# Weighing antibody swaps against a hemerythrin-like protein

The target is a hemerythrin-like domain-containing protein from Pseudomonadota.

Target sequence: MMNLTTHLSAVHRHCDDSFAALEQAVRQQDWAGADALCASFCEEMAQHFADEENRLFQALEAATGMRGGPTAVMRFEHEQMRELMEDLNRDLLQRDARGVAATCDTLLVLMQQHNMKEENILYPMCDSRIPDAATLLQELRHVTP

Starting antibody Fv, numbered sequentially along each chain: VH: QVQLQESGPGLVKPSETLSLTCTVSGFSVGDYHRHWVRQAPGKGLEWLGVILDNGYTGYNTPFTSRLTISVDTSKNQFSLKLSSVTAADTAVYYCARQHRTTIPHWGQGTLVTVSS VL: EIVLTQSPDFQSVTPKEKVTITCRASQSLLSFLHWYQQKPDQSPKLLIKHASKLESGIPSRFSGSGSGTDFTLTINSLEAEDAATYYCQQLGAGGATFGQGTKLEIK

In silico complex, binder last:
């Protein structure tokens, strides 16, 4: 049975695959490919963050009454990753291979740590505490690939 | 271009409420967290609190009982109220806007003196 | 609760000197430590974000380095207009923290 945890974890795997493809293009010095893959990756991440912030986190915050709790940490980590994605785009535009590699390394660590917290703690909490989780899941599936 | 400007009384009597307004100009799409920071004469920067885009406020621990930060969207303003002030609250007060993980946009600051 | 400790508190410097200011965090920040300059009677100005990324319009004589808990701001060939107080800063879900500041004066 599909739930919020299963669906959103699969979205993370898709984003991971997009990021890995971008990393490969950079290692191969395929700059045109890296530009296209970076644009796709950033668009997918932006949509995923928006789905979480505007739907998932809001629903959990309303159900629990906690706006300074675990969703506040996740929202802040989204800002950290957004800032790294801005740096990534700037470094790619300048063809700064060292900058791109360093930014990708930091972003990978953040993504892995962030996703682990969401998949193992936050998403299960959403499935148990959000009263209409099934309705929310259907909304997320229509907006999220 | 985001621009911020603090306004309010420069003199407040002890035990009264310090009240400041930050007027924001410039338009930008997206979520923005709004901060208040102060600096006592000759001292360092002291973070007071933030109002998040979802309406939640976070206050620095020493100020949790005295500080209120609020937003008036109809006037593009956010406000600081600090109750029960003493001479220790004399400072330059800054409003500021967060971008991602930094605070790049600051008002020019306004000096508030707490004195009889 | 993250504490940022700067060193030194004060330094009197000669133009064209290299100046190094340090900031130590009580917890790992990865690269998310930022540097601000505040000249007398002015608002703070962001110089460097996430340890080493120079803001647009900031002279290349400024550089930053470090990760984890130990961070450094370097000013190569100091100029008279660099007389200011420098702050390290971090921002987290729990709010912002500034270092206590380092005041640089020109001899």
């Amino acid at each position: 049975m599909m739930n919020l945890t299963t669906h959103l974890s699969a979205v993370h795997r898709h984003c991971d695959d997009s990021f890995a493809a971008l990393e490969q293009a950079v290692r191969q010095q395929d700059w045109a490919g890296a530009d296209a893959l970076c644009a796709s990756f950033c668009e997918e991440m932006a949509q995923h963050f928006a789905d979480e912030e505007n739907r998932l986190f809001q629903a959990l915050e309303a159900a629990t009454g906690m706006r300074g709790g675990p969703t506040a940490v996740m929202r802040f980590e989204h800002e950290q990753m957004r800032e790294l994605m801005e740096d990534l785009n700037r470094d790619l535009l300048q063809r700064d291979a060292r900058g791109v590699a360093a930014t990708c390394d930091t972003l990978l660590v953040l993504m892995q740590q962030h996703n682990m917290k969401e998949e193992n703690i936050l998403y299960p909490m959403c499935d148990s505490r959000i009263p209409d989780a099934a309705t929310l899941l259907q909304e997320l599936r229509h907006v999220t690939p | 271009q985001v621009q911020l400007q603090e306004s309010g009384p420069g003199l407040v009597k002890p035990s009264e409420t310090l009240s400041l307004t930050c007027t924001v100009s410039g338009f930008s799409v997206g979520d923005y967290h709004r901060h208040w920071v102060r600096q006592a004469p000759g001292k360092g920067l002291e973070w007071l609190g933030v109002i998040l885009d979802n309406g939640y406020t976070g206050y620095n621990t020493p100020f949790t009982s005295r500080l209120t930060i609020s937003v008036d969207t109809s006037k593009n303003q956010f406000s600081l109220k600090l109750s029960s002030v003493t001479a220790a609250d004399t400072a330059v007060y800054y409003c500021a806007r967060q971008h991602r993980t930094t605070i790049p946009h600051w008002g020019q600051g306004t000096l508030v003196t707490v004195s009889s | 609760e993250i504490v940022l400790t700067q060193s030194p508190d004060f330094q009197s410097v000669t133009p064209k000197e290299k100046v190094t200011i340090t900031c130590r965090a009580s917890q790992s920040l990865l690269s998310f430590l930022h540097w601000y300059q505040q000249k007398p009677d002015q608002s703070p100005k962001l110089l460097i974000k996430h340890a080493s990324k120079l803001e647009s319009g900031i002279p290349s004589r400024f550089s930053g380095s470090g990760s984890g808990t130990d961070f450094t701001l370097t000013i190569n060939s100091l100029e008279a207009e660099d007389a200011a107080t420098y702050y390290c800063q971090q921002l987290g879900a729990g709010g912002a923290t500034f270092g206590q500041g380092t005041k640089l004066e020109i001899k």

Every structure and binding outcome here comes from computation rather than experiment.

## VL L91W/G92I

What happens when two neighboring CDR-L3 residues grow larger? Predicted binding is greatly reduced relative to the starting design, which remains the template.

VL Trp91 rests against target Phe76, as the leucine did, and VL Ile92 only grazes that ring. VL Leu30 gains target Thr106, but VH Thr101 loses target Phe76. Crowding is a possible cause, though neither swap is tested alone.

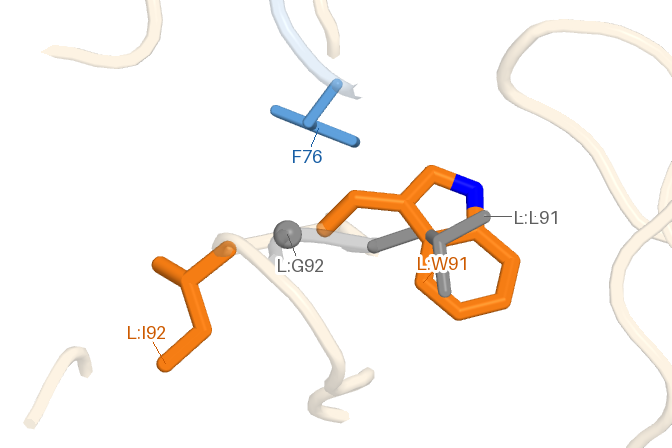
VL L91W/G92I beside target Phe76, with old side chains in gray, new ones in orange and target residues in blue. Each close-up shows one of several predicted models, with close polar atoms joined by dashes; the text counts only contacts that most of the models share.

## VL S31I/E55M

How do hydrophobic side chains fare at two polar positions in CDR-L1 and CDR-L2? This candidate outperforms the template in silico, and both swaps are carried forward.

VL Ile31 settles against target Thr106, which the serine only brushed. VL position 55 has no lasting target contact before or after. Elsewhere, VL Ala93 gains target Phe76, and VL Lys53 loses its salt bridge to target Asp91. Added nonpolar contact plausibly helps, but the credit belongs to the pair.

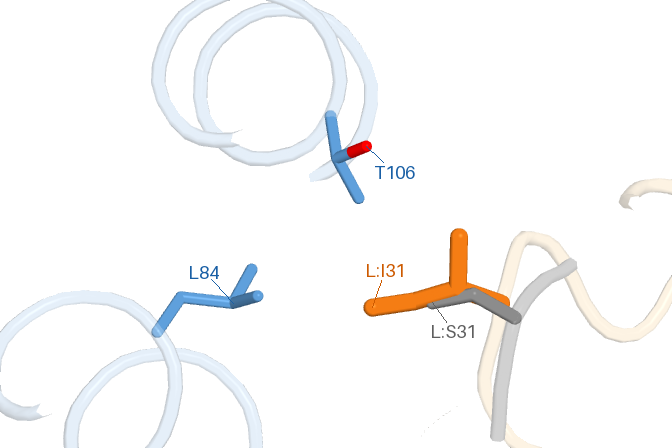
VL S31I with target Leu84 and Thr106.

## VL H50F

Can phenylalanine stand in for histidine in CDR-L2? Predicted binding is reduced.

VL His50 hydrogen-bonds to target Glu83. The phenyl ring lies against target Glu83 and Leu84 but cannot supply that bond. Although polar contacts appear elsewhere, some packing is lost, and a polar ring seems better suited to this acidic neighbor.

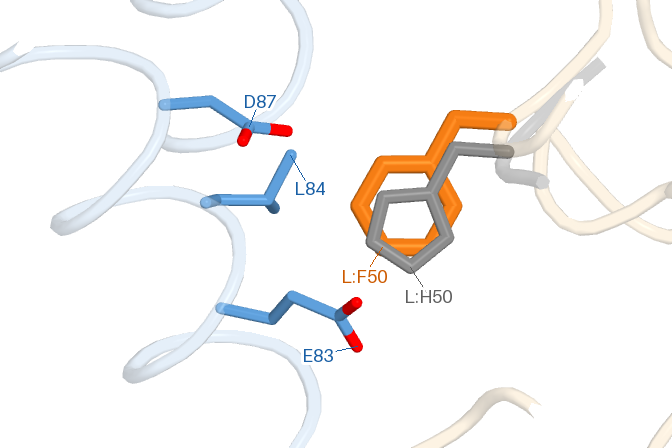
VL H50F with target Glu83, Leu84 and Asp87.

## VH Y56R and VL L91G

What if CDR-H2 gains an arginine while CDR-L3 takes a glycine? The candidate underperforms badly in silico.

VH Tyr56 lay against target loop residues Arg67 and Gly68, whereas the arginine brings its positive charge near target Arg67 and Arg75. VL Gly91 gives up most of the leucine's contact with target Phe76. Repulsion and lost packing could both contribute.

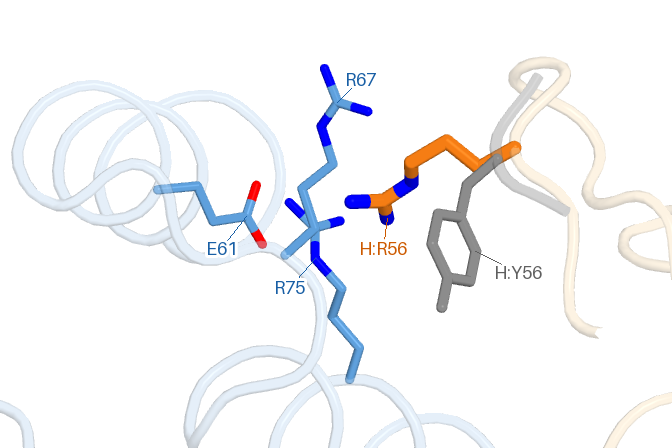
VH Y56R with target Glu61, Arg67 and Arg75, the old binder overlaid on the new pose.

## VH R100L and VL G92Q

How does leucine in CDR-H3 combine with glutamine in CDR-L3? Together they reduce predicted binding.

VH Arg100 forms salt bridges with target Glu79 and Glu86, along one helix. Leucine loses both and keeps only contact with target Glu83, while VL Gln92 hardly reaches target Phe76. The missing charge is a likely factor, although this pair does not isolate it.

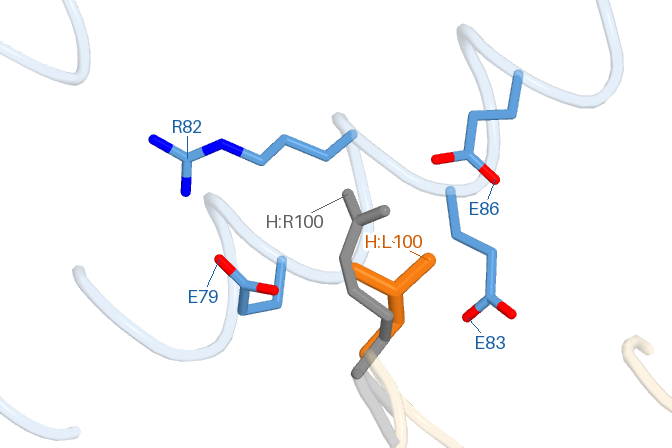
VH R100L with target Glu79, Arg82, Glu83 and Glu86.

## VH Y56N/R100K

What about asparagine in CDR-H2 and lysine in CDR-H3? Predicted binding is essentially unchanged, so the template stays.

VH Asn56 still meets target Arg67, though not Gly68. VH Lys100 keeps the salt bridge to target Glu86 and loses the one to Glu79. This suggests that another cation can do much of the arginine's work, unless the swaps offset each other.

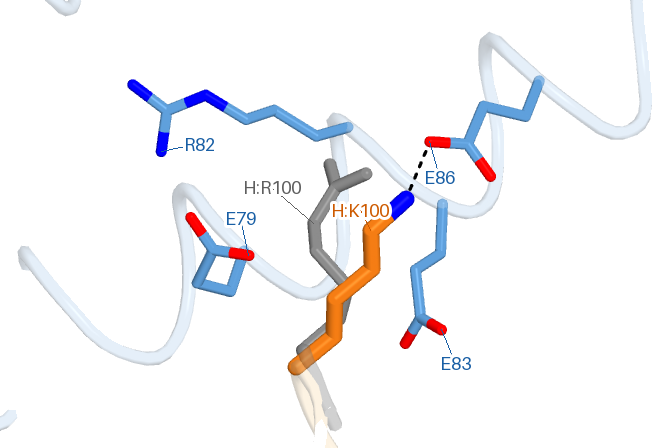
VH R100K with target Glu79, Arg82, Glu83 and Glu86.

## VH Y56R and VL K49E

What follows when the CDR-H2 arginine accompanies a framework charge reversal? Predicted binding is sharply reduced.

The antibody adopts a different pose. VH Arg56 leaves the target's Arg67 loop, bridges to target Glu23 and lies near target Arg27 and Leu108. VL Lys49 skimmed target Glu83, but the glutamate finds no stable partner. Each swap would put like charges together at the original site, which may explain the move.

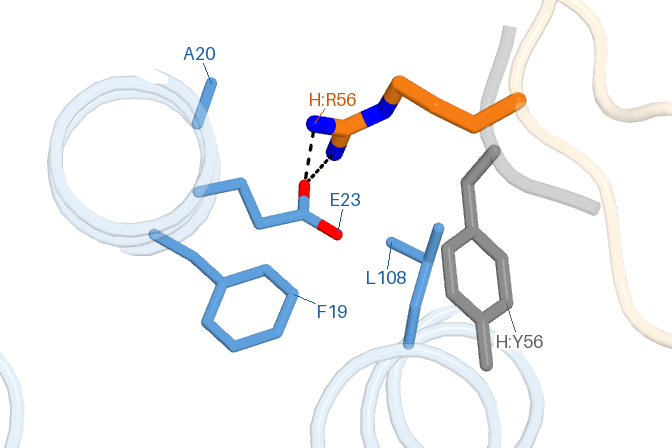
VH Y56R with target Phe19, Ala20, Glu23 and Leu108, the old binder overlaid on the new pose.

## VL F32S

Can a small polar residue replace this CDR-L1 ring? In silico, the candidate underperforms.

VL Phe32 covers target Gln80, Leu84 and Leu110. Serine hydrogen-bonds to the glutamine but reaches neither leucine, and VH Tyr56 also loses its target loop contacts. The new bond apparently cannot repay the lost hydrophobic packing.

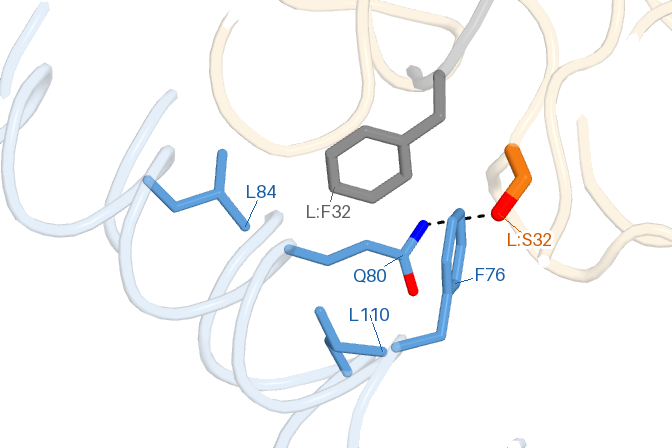
VL F32S with target Phe76, Gln80, Leu84 and Leu110.

## VH G55W

What does tryptophan do in place of a CDR-H2 glycine? It reduces predicted binding.

VH Gly55 has no persistent target contact, and the tryptophan merely brushes target Arg67. The contacts do not explain the result, though the loop may need glycine's backbone freedom.

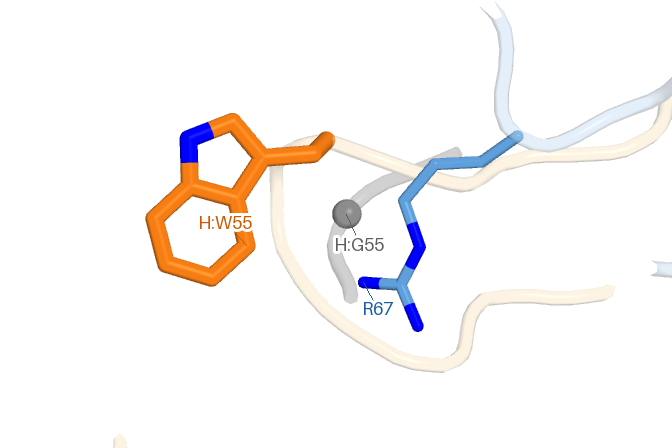
VH G55W with target Arg67.

## VL L29I

Does moving a side-chain branch in CDR-L1 matter? The candidate underperforms the template in silico.

Neither leucine nor isoleucine at VL position 29 consistently touches the target, so any effect is presumably indirect, perhaps through loop shape.

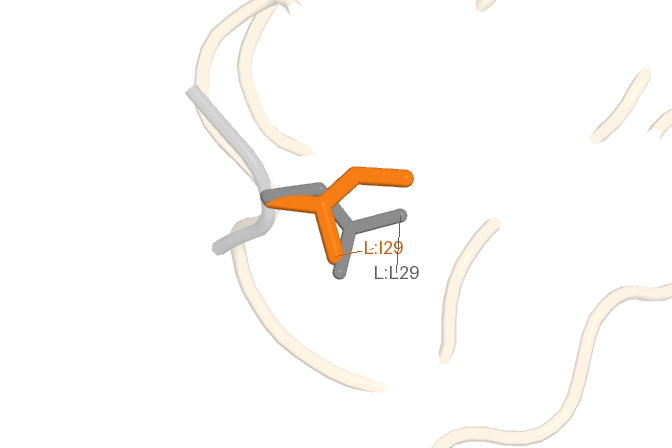
VL L29I, with no target residue near enough to draw.

## VL F32H/A93V

How do histidine in CDR-L1 and valine in CDR-L3 fare together? Predicted binding is greatly reduced.

VL His32 keeps target Gln80 but loses Leu84 and Leu110, and VL Leu30 also parts from target Leu110. VL Val93 adds target Ala72 to the alanine's contacts with Val73 and Phe76. Uncovering the leucines probably costs something, and the bulkier valine may too.

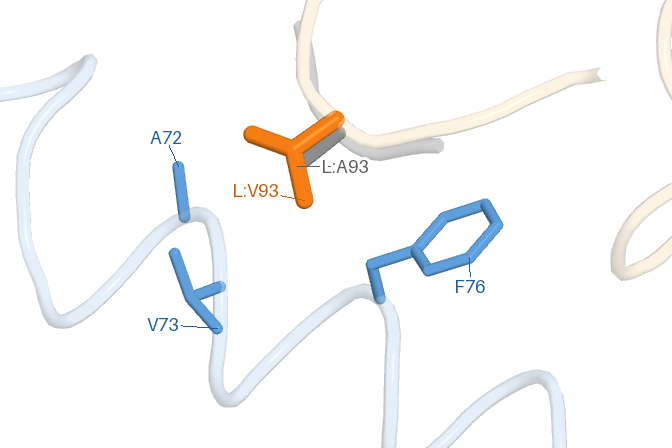
VL A93V with target Ala72, Val73 and Phe76.

## VH G58A and VL L29I

What if an alanine in CDR-H2 joins the CDR-L1 isoleucine? This pair underperforms in silico.

Neither position engages the target before or after. VL Lys49 and Lys53 gain salt bridges, while VL Leu30 loses target Leu110. Since VL L29I underperforms alone, the alanine's part is unclear.

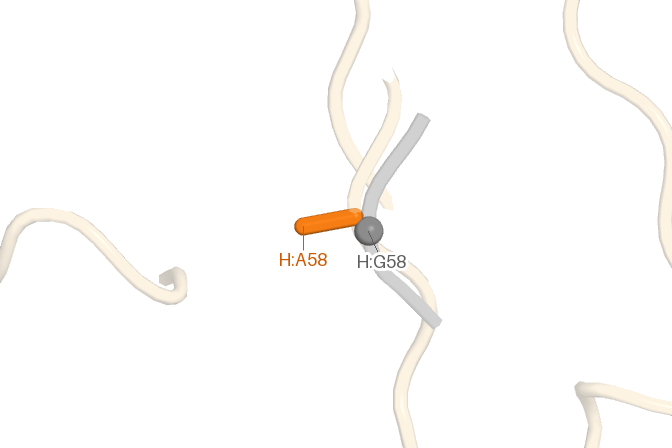
VH G58A, with no target residue near enough to draw.

## VL F32Y/A93V

How does tyrosine in CDR-L1 do alongside the CDR-L3 valine? The result is a large reduction in predicted binding.

Like histidine, VL Tyr32 retains target Gln80 and loses both target leucines, while VL Val93 again reaches target Ala72. A hydroxyl may be unwelcome on this hydrophobic patch. However, both candidates with valine fall further than VL F32S alone, so it may share the blame.

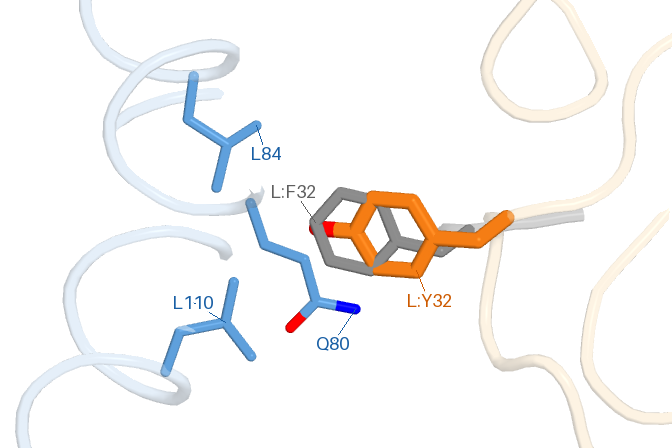
VL F32Y with target Gln80, Leu84 and Leu110.

## VH R100H

Can histidine take over from the CDR-H3 arginine? Predicted binding is reduced.

VH His100 still lies against target Arg82 and Glu83, but hydrogen bonds replace the salt bridges to target Glu79 and Glu86. Histidine is mostly uncharged at neutral pH, so this single swap points to the value of a positive charge.

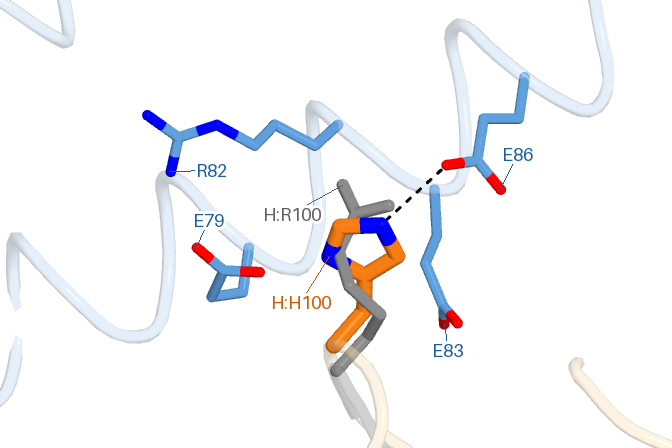
VH R100H with target Glu79, Arg82, Glu83 and Glu86.

## VL G95S

What comes of turning a CDR-L3 glycine into serine? Predicted binding is improved, and the swap joins the template.

Neither residue makes a lasting target contact, although VH Arg100 now also rests against target Glu79. Serine might steady the loop, but the contacts offer no direct explanation.

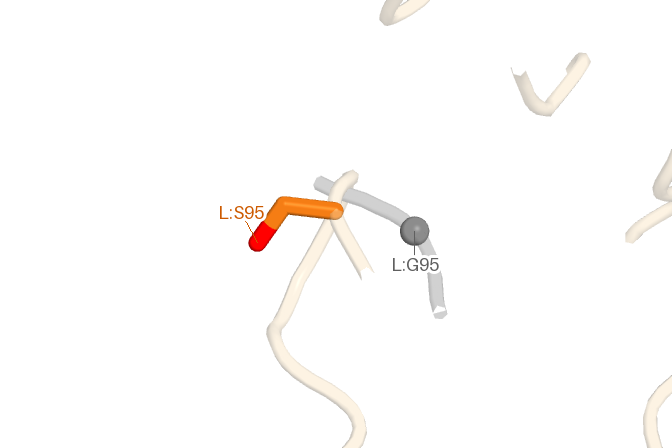
VL G95S, with no target residue near enough to draw.

## VL K49R

Does it matter which cation occupies this framework position? Predicted binding is about the same, and the template keeps its lysine.

VL Lys49 forms a salt bridge with target Glu83. Arginine pairs with target Asp87 instead and comes near the positive target Arg90, apparently an even trade.

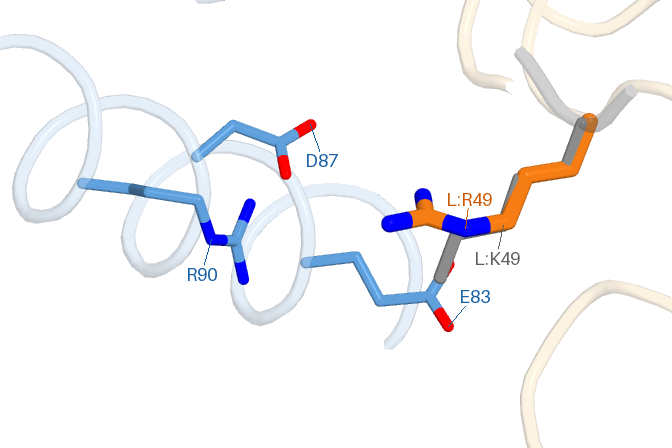
VL K49R with target Glu83, Asp87 and Arg90.

## VH R100N

How does a short, neutral amide fare in CDR-H3? It underperforms the template in silico.

In this template, VH Arg100 bridges to target Glu79, Glu83 and Glu86. Asparagine touches and hydrogen-bonds to Glu83 alone, suggesting that both charge and reach matter.

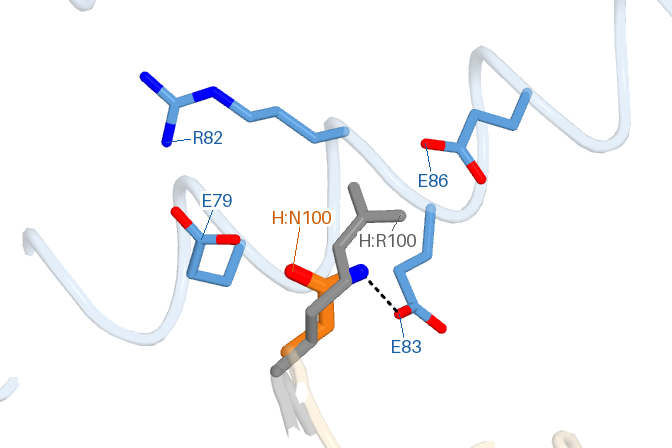
VH R100N with target Glu79, Arg82, Glu83 and Glu86.

## The resulting design and what the target wants

The best design carries VL S31I/E55M/G95S. It far outperforms the start in silico, and its interface is predicted with confidence.

Final sequence: VH: QVQLQESGPGLVKPSETLSLTCTVSGFSVGDYHRHWVRQAPGKGLEWLGVILDNGYTGYNTPFTSRLTISVDTSKNQFSLKLSSVTAADTAVYYCARQHRTTIPHWGQGTLVTVSS VL: EIVLTQSPDFQSVTPKEKVTITCRASQSLLIFLHWYQQKPDQSPKLLIKHASKLMSGIPSRFSGSGSGTDFTLTINSLEAEDAATYYCQQLGAGSATFGQGTKLEIK

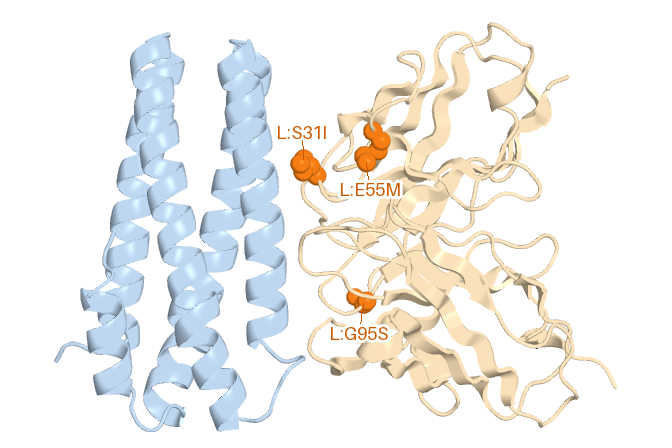
The whole final complex, with the target in pale blue, the binder in pale orange and side chains that differ from the start as orange spheres.

Along the target's acidic helix face, the predictions favor a long cation at VH position 100, facing target Glu79, Glu83 and Glu86. VH Thr101 and VL His50 supply hydrogen bonds to target Glu83, and either lysine or arginine serves at VL position 49.

Beside these charges, they favor nonpolar packing: VL Phe32 over target Leu84 and Leu110, VL Leu30 on target Val109 and Leu110, and VL Leu91 and Ala93 around target Phe76. VH Asn54 and Tyr56 meet the target's Arg67 loop. VL Ile31, on target Thr106, is favored together with VL Met55, and VL Ser95 helps without steady contact.

The predictions disfavor neutral replacements for VH Arg100, polar replacements for VL Phe32 and phenylalanine at VL position 50. On evidence from paired swaps only, they also discourage arginine at VH position 56, glutamate at VL position 49 and size changes at VL positions 91 to 93. VH Gly55 and VL Leu29 appear worth keeping, even though neither holds the target directly.